A histidine sits on a loop of bacterial SsrA-binding protein, just past a strand bearing a tyrosine, a phenylalanine and an arginine. This protein is our target, and the binder is an antibody Fv. Every structure and outcome here is computed rather than measured, so the binding effects may not hold in the lab.

Target sequence: MNVYAENKKALHEFEVQETLEAGIELLGIEVKSVRSHKISLVGSYIFPRHGEVWLVGATIAPYQPNNTPKDYEQTRERKILLRKQEIQYLIGKFSTKGLTLLPLRVYNKNNRIKLLIAVARKFKKHDKRERMKERETHRTVERTLKEI

Starting antibody: VH: DVQLQESGPSLVKPSQTLSLTCSVTGDSFSSFFWSWIRKFPGNRLEYMGYVLTNGTTKYNPSLKSRISITRDTSKNQYYLDLNSVTTEDTATYYCANNPNGYWGQGTLVTVSA VL: DIVLTQSPATLSVTPGNSVSLSCRASQSIGNDLHWYQQKSHESPRLLIKYASIRESGIPSRFRGRGRGTRFRLSINSVETEDFGMYFCQQQNNPLATFGGGTKLEIK

Folding the sequences together gives this model.
Amino acid sequence: MNVYAENKKALHEFEVQETLEAGIELLGIEVKSVRSHKISLVGSYIFPRHGEVWLVGATIAPYQPNNTPKDYEQTRERKILLRKQEIQYLIGKFSTKGLTLLPLRVYNKNNRIKLLIAVARKFKKHDKRERMKERETHRTVERTLKEI
Amino acid sequence: DVQLQESGPSLVKPSQTLSLTCSVTGDSFSSFFWSWIRKFPGNRLEYMGYVLTNGTTKYNPSLKSRISITRDTSKNQYYLDLNSVTTEDTATYYCANNPNGYWGQGTLVTVSA
Amino acid sequence: DIVLTQSPATLSVTPGNSVSLSCRASQSIGNDLHWYQQKSHESPRLLIKYASIRESGIPSRFRGRGRGTRFRLSINSVETEDFGMYFCQQQNNPLATFGGGTKLEIK
């Protein structure tokens, strides 16, 4: 399995409760960029709109800038590919106070680019203080990433 | 849990830049779209644009050449700059955090000579 | 741009009676329609999200329904605190637009 991006920074702030595998609707020019690790999930979110679910704030840099349309937006919103029932489930979770939808990982599965989505909760201030020990926090984040 | 408060001048002269600050306090887990919205006399609402924590912005096309929304994560603040204002920019300005329905109290800005 | 048209512009009602407010979208928006209340000198308050989901703390007399281009907000047994402006909002990729509002006033 080839991992193209991980959102390690988000795991310092959020506790993962559930995960869901999805596809991403990419432009043809973006596929090669993603496979070349030219994608960042830092500061991005999952947001339901118009009966769909969107990856918002992710950056995909051009693989070949000279062969990229002038109007290409690296941070354009991208539709997430899910079954209808999964979309409705995520809208319900998004509407629940205290829950956030986050992208965790973009990876290859059977020659397809997949996105791992988390339903997550922000750590309380007290819990964050106890996790601020650098060694323990880093190990906890790495363990969480391996388990998901 | 999140509270937002606008601050800035209440009077701006035509052709100048309107500059506002939104201060965010409380639990900021809902920091998706750090937005500016304005309400004109006559109760018409206009969504001006947003900034994300990572600096990504999106602006209303009608304002694109005049608007800038920025943020300072260390101060937990975000900002509106609207250039070359006219009397038509007189409105109550709100900062808001869509989608969770958090709004500031609003600040009236009058553009007048 | 998605245009939202609210009707009526003004609705006069005696407390205790029920009302229904209309919002029509210029093209289909699925269930991406949200309702806000704004009283004089207050900020907008979210009532209903995604056409039919009441926000936490909103009384059950407020009900939303609709899909596609036609949406309604119902208020059963209007109370005196319900008078004010009501706006519909949509969020479509990614910029919101608002309806022109319905003023709910005492008859």

Numbering runs sequentially along each chain rather than following an antibody scheme. Each design is built on the baseline, the best design so far, and compared with it.

## Light-chain N92D

Problem: Light-chain Asn92, in CDR-L3, only grazes target Arg49 and His50. What does a negative charge do here?

Solution: Predicted binding is about the same, and the baseline stays. Asp92 rests against His50 and hydrogen-bonds to it, with no clear net benefit.

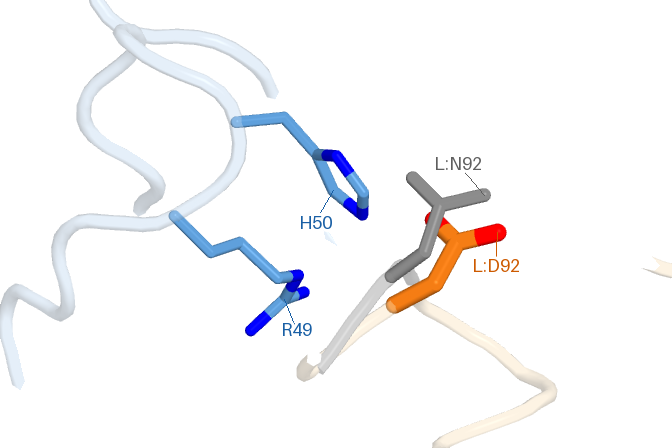
Light-chain N92D, with the old side chain in gray, the new one in orange, and target Arg49 and His50 in blue. Throughout, dashed lines are the polar contacts of just the one model drawn; a bond that most other predictions lack is treated as absent in the text.

## Heavy-chain F32M/T56N

Problem: Heavy-chain Phe32 (CDR-H1) lies against target Tyr45, and heavy-chain Thr56 (CDR-H2) against target Thr75. How do methionine and asparagine compare?

Solution: The pair underperforms in silico and is dropped. Both contacts survive, while Met32 also reaches target Phe47 and Asn56 hydrogen-bonds to the backbone of target Gly57. The contacts do not explain the decline.

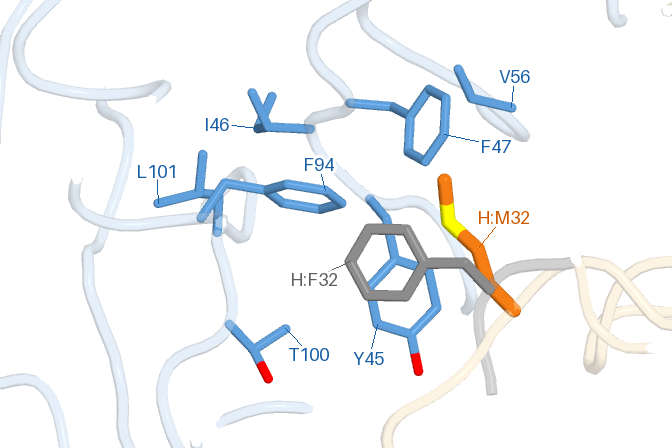
Heavy-chain F32M among target Tyr45, Phe47, Val56 and Phe94.

## Heavy-chain Y50L, light-chain L95G

Problem: Heavy-chain Tyr50 (CDR-H2) hydrogen-bonds to target Glu77, while light-chain Leu95 (CDR-L3) brushes target Arg49. What happens when both shrink?

Solution: The design is predicted to impair binding severely and is discarded. It yields no reliable structure of the complex. Losing the tyrosine hydroxyl or loosening CDR-L3 could each contribute.

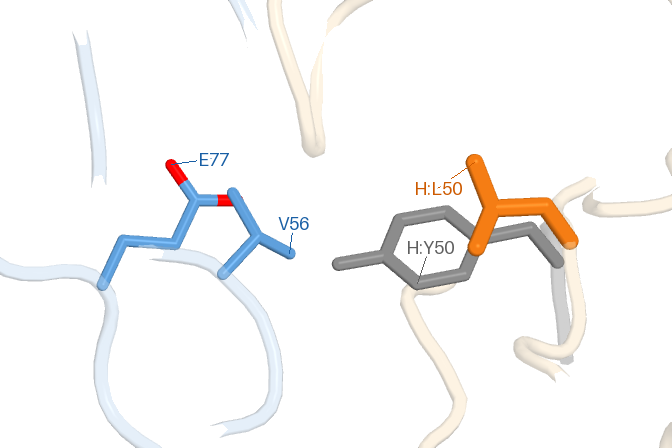
Heavy-chain Y50L beside target Val56 and Glu77.

## Heavy-chain Y50D, light-chain K49S/L95A

Problem: The same two positions now take aspartate and alanine. Serine also replaces light-chain Lys49, a framework residue that touches target Ser95 and hydrogen-bonds to its backbone. How does the trio fare?

Solution: It greatly underperforms in silico, so the baseline holds. Again the antibody cannot be placed with confidence. Aspartate might repel target Glu77, but no substitution can be singled out.

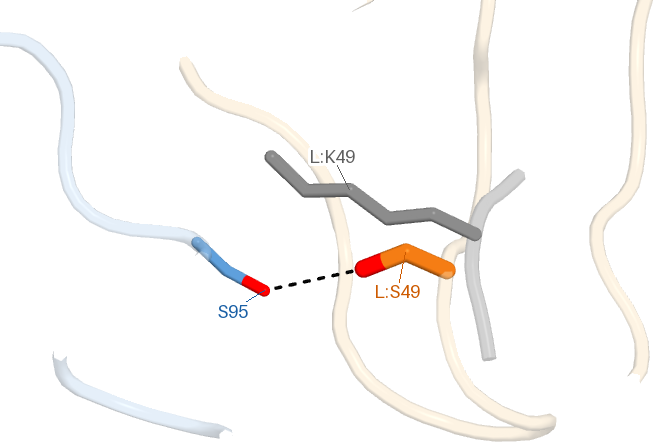
Light-chain K49S next to target Ser95.

## Light-chain Y50Q/N92R

Problem: The light chain has its own Tyr50, in CDR-L2, which contacts target Ile91 and Phe94 and hydrogen-bonds to the backbone of target Pro48. What if it becomes glutamine while the lightly engaged light-chain Asn92 becomes arginine?

Solution: This combination is predicted to impair binding and is set aside. Arg92 hydrogen-bonds to target His50, but Gln50 only skims target Ile91 and Ser95. Glutamine may cover this hydrophobic patch poorly, though arginine could share the blame.

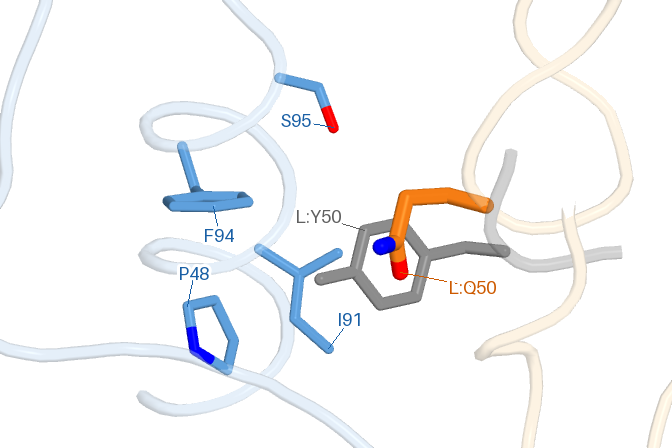
Light-chain Y50Q with target Pro48, Ile91, Phe94 and Ser95.

## Heavy-chain S31Y

Problem: Heavy-chain Ser31, in CDR-H1, hardly reaches target Tyr45. Does a large aromatic side chain change anything?

Solution: The design roughly ties in silico, so serine stays. Tyr31 meets target Phe14 and Lys122, and its backbone hydrogen-bonds to Tyr45. The cost of accommodating the ring may offset those gains.

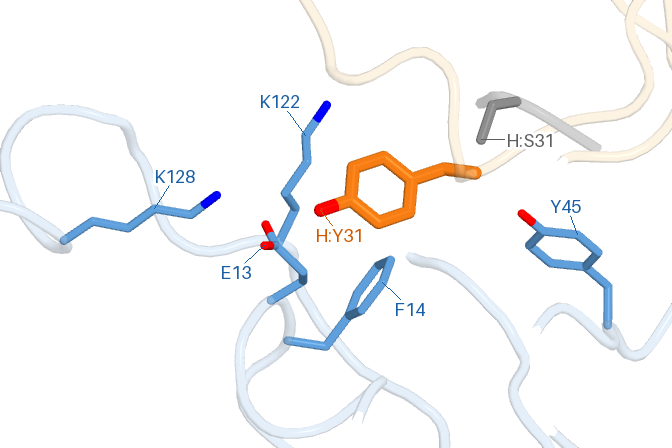
Heavy-chain S31Y near target Phe14, Tyr45 and Lys122.

## Heavy-chain F32G/P99M, light-chain D32S

Problem: Heavy-chain Phe32 touches target Tyr45, heavy-chain Pro99 (CDR-H3) touches target Phe47 and Phe94, and light-chain Asp32 (CDR-L1) touches target Arg49 and His50. What comes of replacing all three?

Solution: The design outperforms in silico and becomes the baseline. Heavy-chain Gly32 makes little contact with Tyr45, and Met99 retains only Phe47. Light-chain Ser32 keeps both neighbors and adds a hydrogen bond to the His50 backbone, while light-chain Ile53 now meets target Ser95. The interface may settle differently, but the credit belongs to the set.

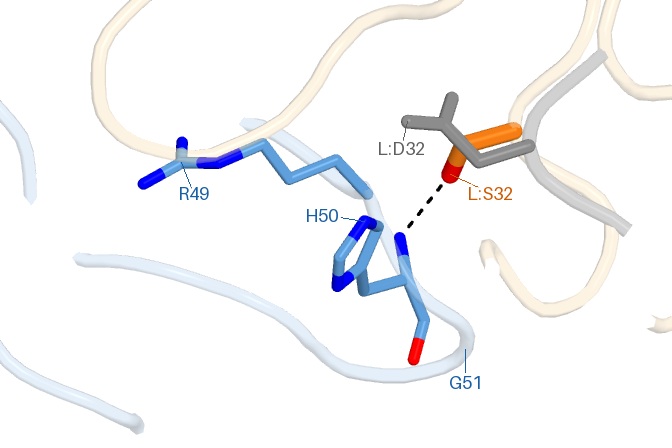
Light-chain D32S alongside target Arg49, His50 and Gly51.

## Light-chain I29F

Problem: Light-chain Ile29, in CDR-L1, leans on target His50. How does phenylalanine do in its place?

Solution: It is predicted to impair binding, so isoleucine remains. Phe29 still touches His50, but heavy-chain Leu52 loses target Val56 and light-chain Tyr50 loses target Ile91. The extra bulk may shift the whole antibody.

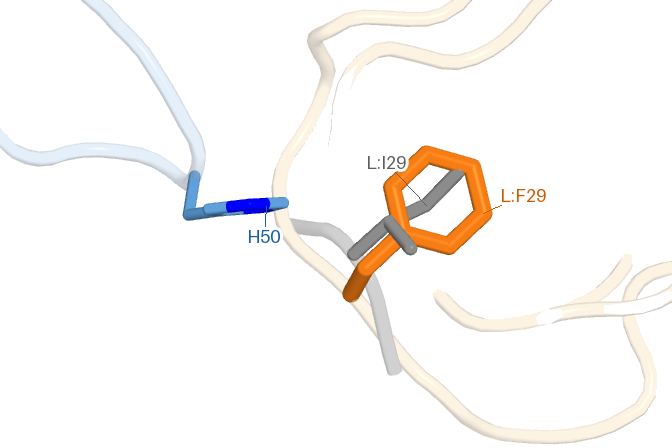
Light-chain I29F beside target His50.

## Heavy-chain Y50L

Problem: What does leucine do on its own in place of heavy-chain Tyr50, the hydrogen-bond partner of target Glu77?

Solution: In silico, it underperforms by a wide margin and is rejected. Leu50 finds no lasting contact with the target, and light-chain Ile53 loses target Ser95. Tyrosine's reach and hydroxyl probably matter, which also fits the earlier designs carrying leucine or aspartate here.

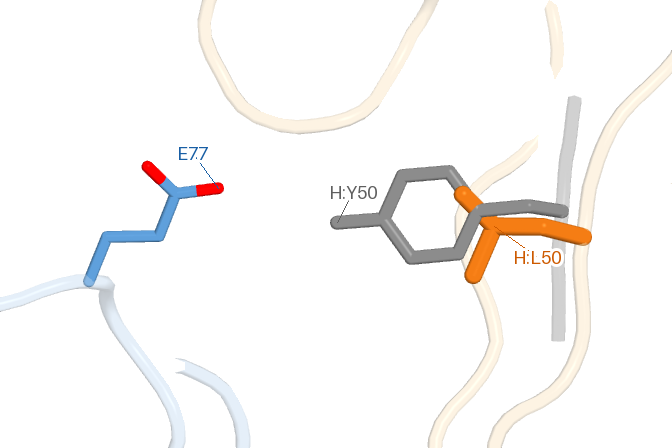
Heavy-chain Y50L with target Glu77.

## Heavy-chain G32I/T56S, light-chain Y50W

Problem: Heavy-chain Gly32 grazes target Tyr45, heavy-chain Thr56 contacts target Thr75, and light-chain Tyr50 nestles among target Pro48, Ile91 and Phe94. What follows when two residues grow and one shrinks?

Solution: The substitutions are predicted to impair binding sharply, and none is kept. No dependable binding geometry emerges, so crowding by isoleucine or tryptophan is only a guess.

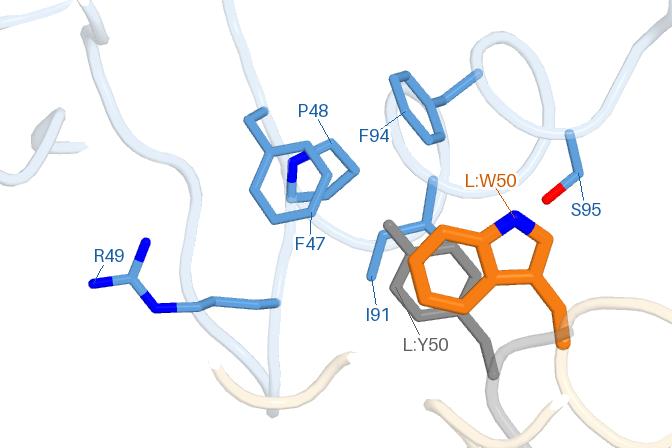
Light-chain Y50W amid target Pro48, Ile91, Phe94 and Ser95.

## Heavy-chain S31V

Problem: In the current baseline, heavy-chain Ser31 rests on target Tyr45. What difference does valine make?

Solution: Valine is predicted to improve binding and joins the baseline. It contacts target Phe14, Tyr45 and Thr100. Heavy-chain Met99 gains target Tyr45 and Phe94, although heavy-chain Leu52 loses target Val56. A compact hydrophobic group seems to suit this spot better than polar serine or bulky tyrosine, though tyrosine was tested on an earlier baseline.

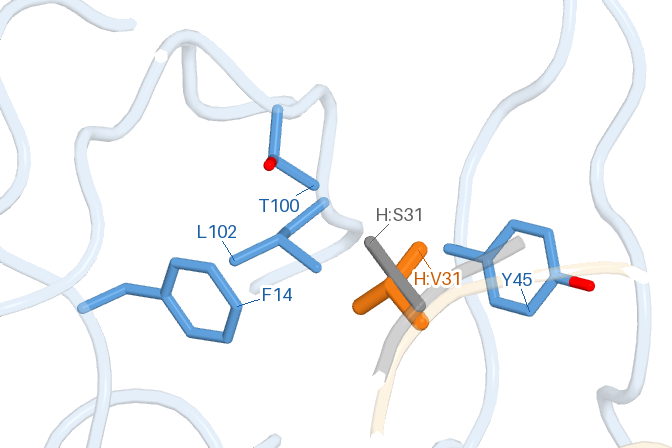
Heavy-chain S31V among target Phe14, Tyr45, Thr100 and Leu102.

## Light-chain P94S

Problem: Light-chain Pro94, in CDR-L3, has no persistent target contact in this baseline. Does a hydroxyl here matter?

Solution: Predicted binding hardly moves, and proline stays. Ser94 hydrogen-bonds to target Glu77, and heavy-chain Leu52 regains target Val56. However, heavy-chain Gly32 loses a backbone hydrogen bond to target Tyr45, and heavy-chain Met99 loses target Tyr45 and Phe94. The changes appear to cancel.

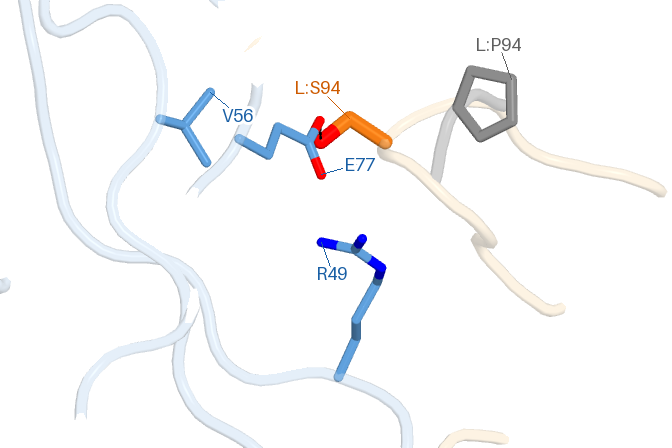
Light-chain P94S near target Arg49, Val56 and Glu77, with the old binder overlaid on the new pose.

## Light-chain G30Y/N92D

Problem: Light-chain Gly30 (CDR-L1) scarcely meets target His50, while light-chain Asn92 by now touches it and hydrogen-bonds to it. What do tyrosine and aspartate do together?

Solution: They outperform the baseline in silico, and both carry forward. Tyr30 lies against target His50 and Gly51, and Asp92 hydrogen-bonds to both the side chain and backbone of His50. Light-chain Ser32 loses target Arg49. Since N92D alone was neutral earlier, the new ring may drive the gain, but it is never tested separately.

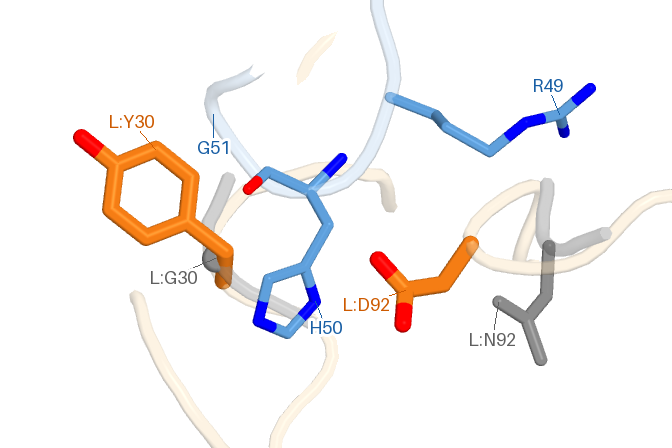
Light-chain G30Y/N92D with target Arg49, His50 and Gly51.

## Heavy-chain F33M

Problem: Heavy-chain Phe33, in CDR-H1, sits against target Tyr45, Phe47 and Val56. What happens with a flexible hydrophobic side chain instead?

Solution: Methionine underperforms in silico and is not adopted. It keeps only Tyr45. Heavy-chain Val31 also loses target Phe14 and Thr100, and heavy-chain Gly32 loses its backbone hydrogen bond to Tyr45. The rigid ring probably helps seat the whole loop.

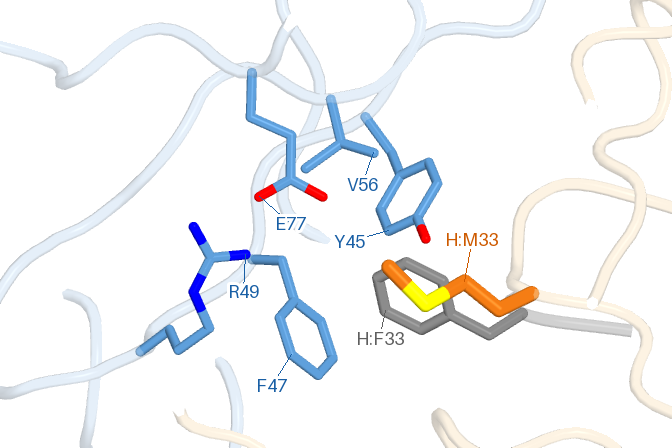
Heavy-chain F33M beside target Tyr45, Phe47 and Val56.

## Heavy-chain V31S, light-chain N31G

Problem: Heavy-chain Val31 contacts target Phe14, Tyr45 and Thr100, while light-chain Asn31 (CDR-L1) just brushes target Gly51. What is the effect of serine and glycine?

Solution: The pair is predicted to impair binding greatly, leaving the baseline intact. Heavy-chain Ser31 holds only Tyr45, and light-chain Gly31 makes no stable contact. Heavy-chain Asp27 loses its salt bridge to target Lys122, and heavy-chain Met99 loses Tyr45. Undoing the valine likely costs something, and glycine may add to the loss.

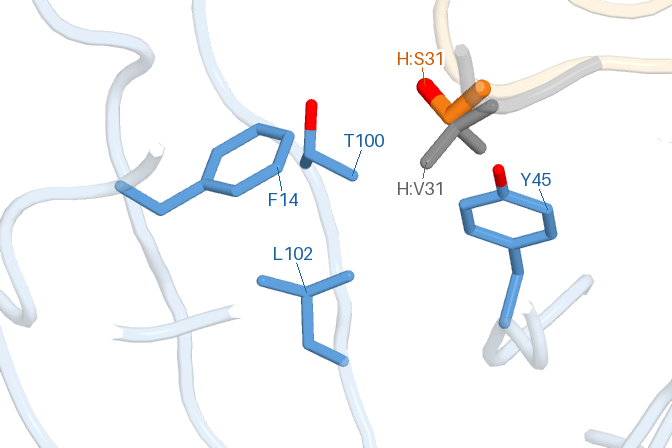
Heavy-chain V31S among target Phe14, Tyr45, Thr100 and Leu102.

## What this target wants

The best design combines heavy-chain S31V/F32G/P99M with light-chain G30Y/D32S/N92D. It far outperforms the starting antibody in silico, and its interface is modelled with confidence.

Final antibody: VH: DVQLQESGPSLVKPSQTLSLTCSVTGDSFSVGFWSWIRKFPGNRLEYMGYVLTNGTTKYNPSLKSRISITRDTSKNQYYLDLNSVTTEDTATYYCANNMNGYWGQGTLVTVSA VL: DIVLTQSPATLSVTPGNSVSLSCRASQSIYNSLHWYQQKSHESPRLLIKYASIRESGIPSRFRGRGRGTRFRLSINSVETEDFGMYFCQQQDNPLATFGGGTKLEIK

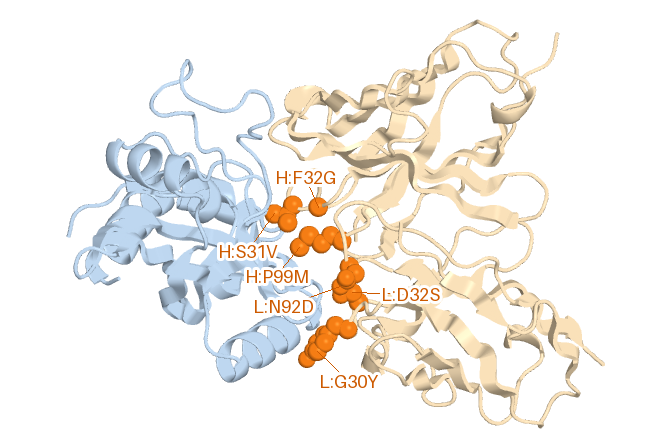
The final complex, with the target in pale blue, the binder in pale orange, and side chains that differ from the start as orange spheres.

The predictions favor hydrophobic cover around target Tyr45 and Phe47, supplied on the heavy chain by compact Val31, aromatic Phe33 and Met99, with Gly32 offering a backbone hydrogen bond. Around target His50, they favor a light-chain ring at position 30 together with small hydrogen-bonding residues at 32 and 92. Light-chain Tyr50 spans target Pro48 and Phe94, while heavy-chain Asp27 and Lys58, never varied, form salt bridges with target Lys122 and Glu73.

The predictions also strongly favor keeping heavy-chain Tyr50, although its bond to target Glu77 is not among the final model's contacts. They disfavor phenylalanine at light-chain 29, methionine at heavy-chain 33, and the tested combinations that replace light-chain Tyr50 or heavy-chain Val31. A new hydrogen bond alone is a poor guide here, so weigh each substitution by what happens across the whole interface.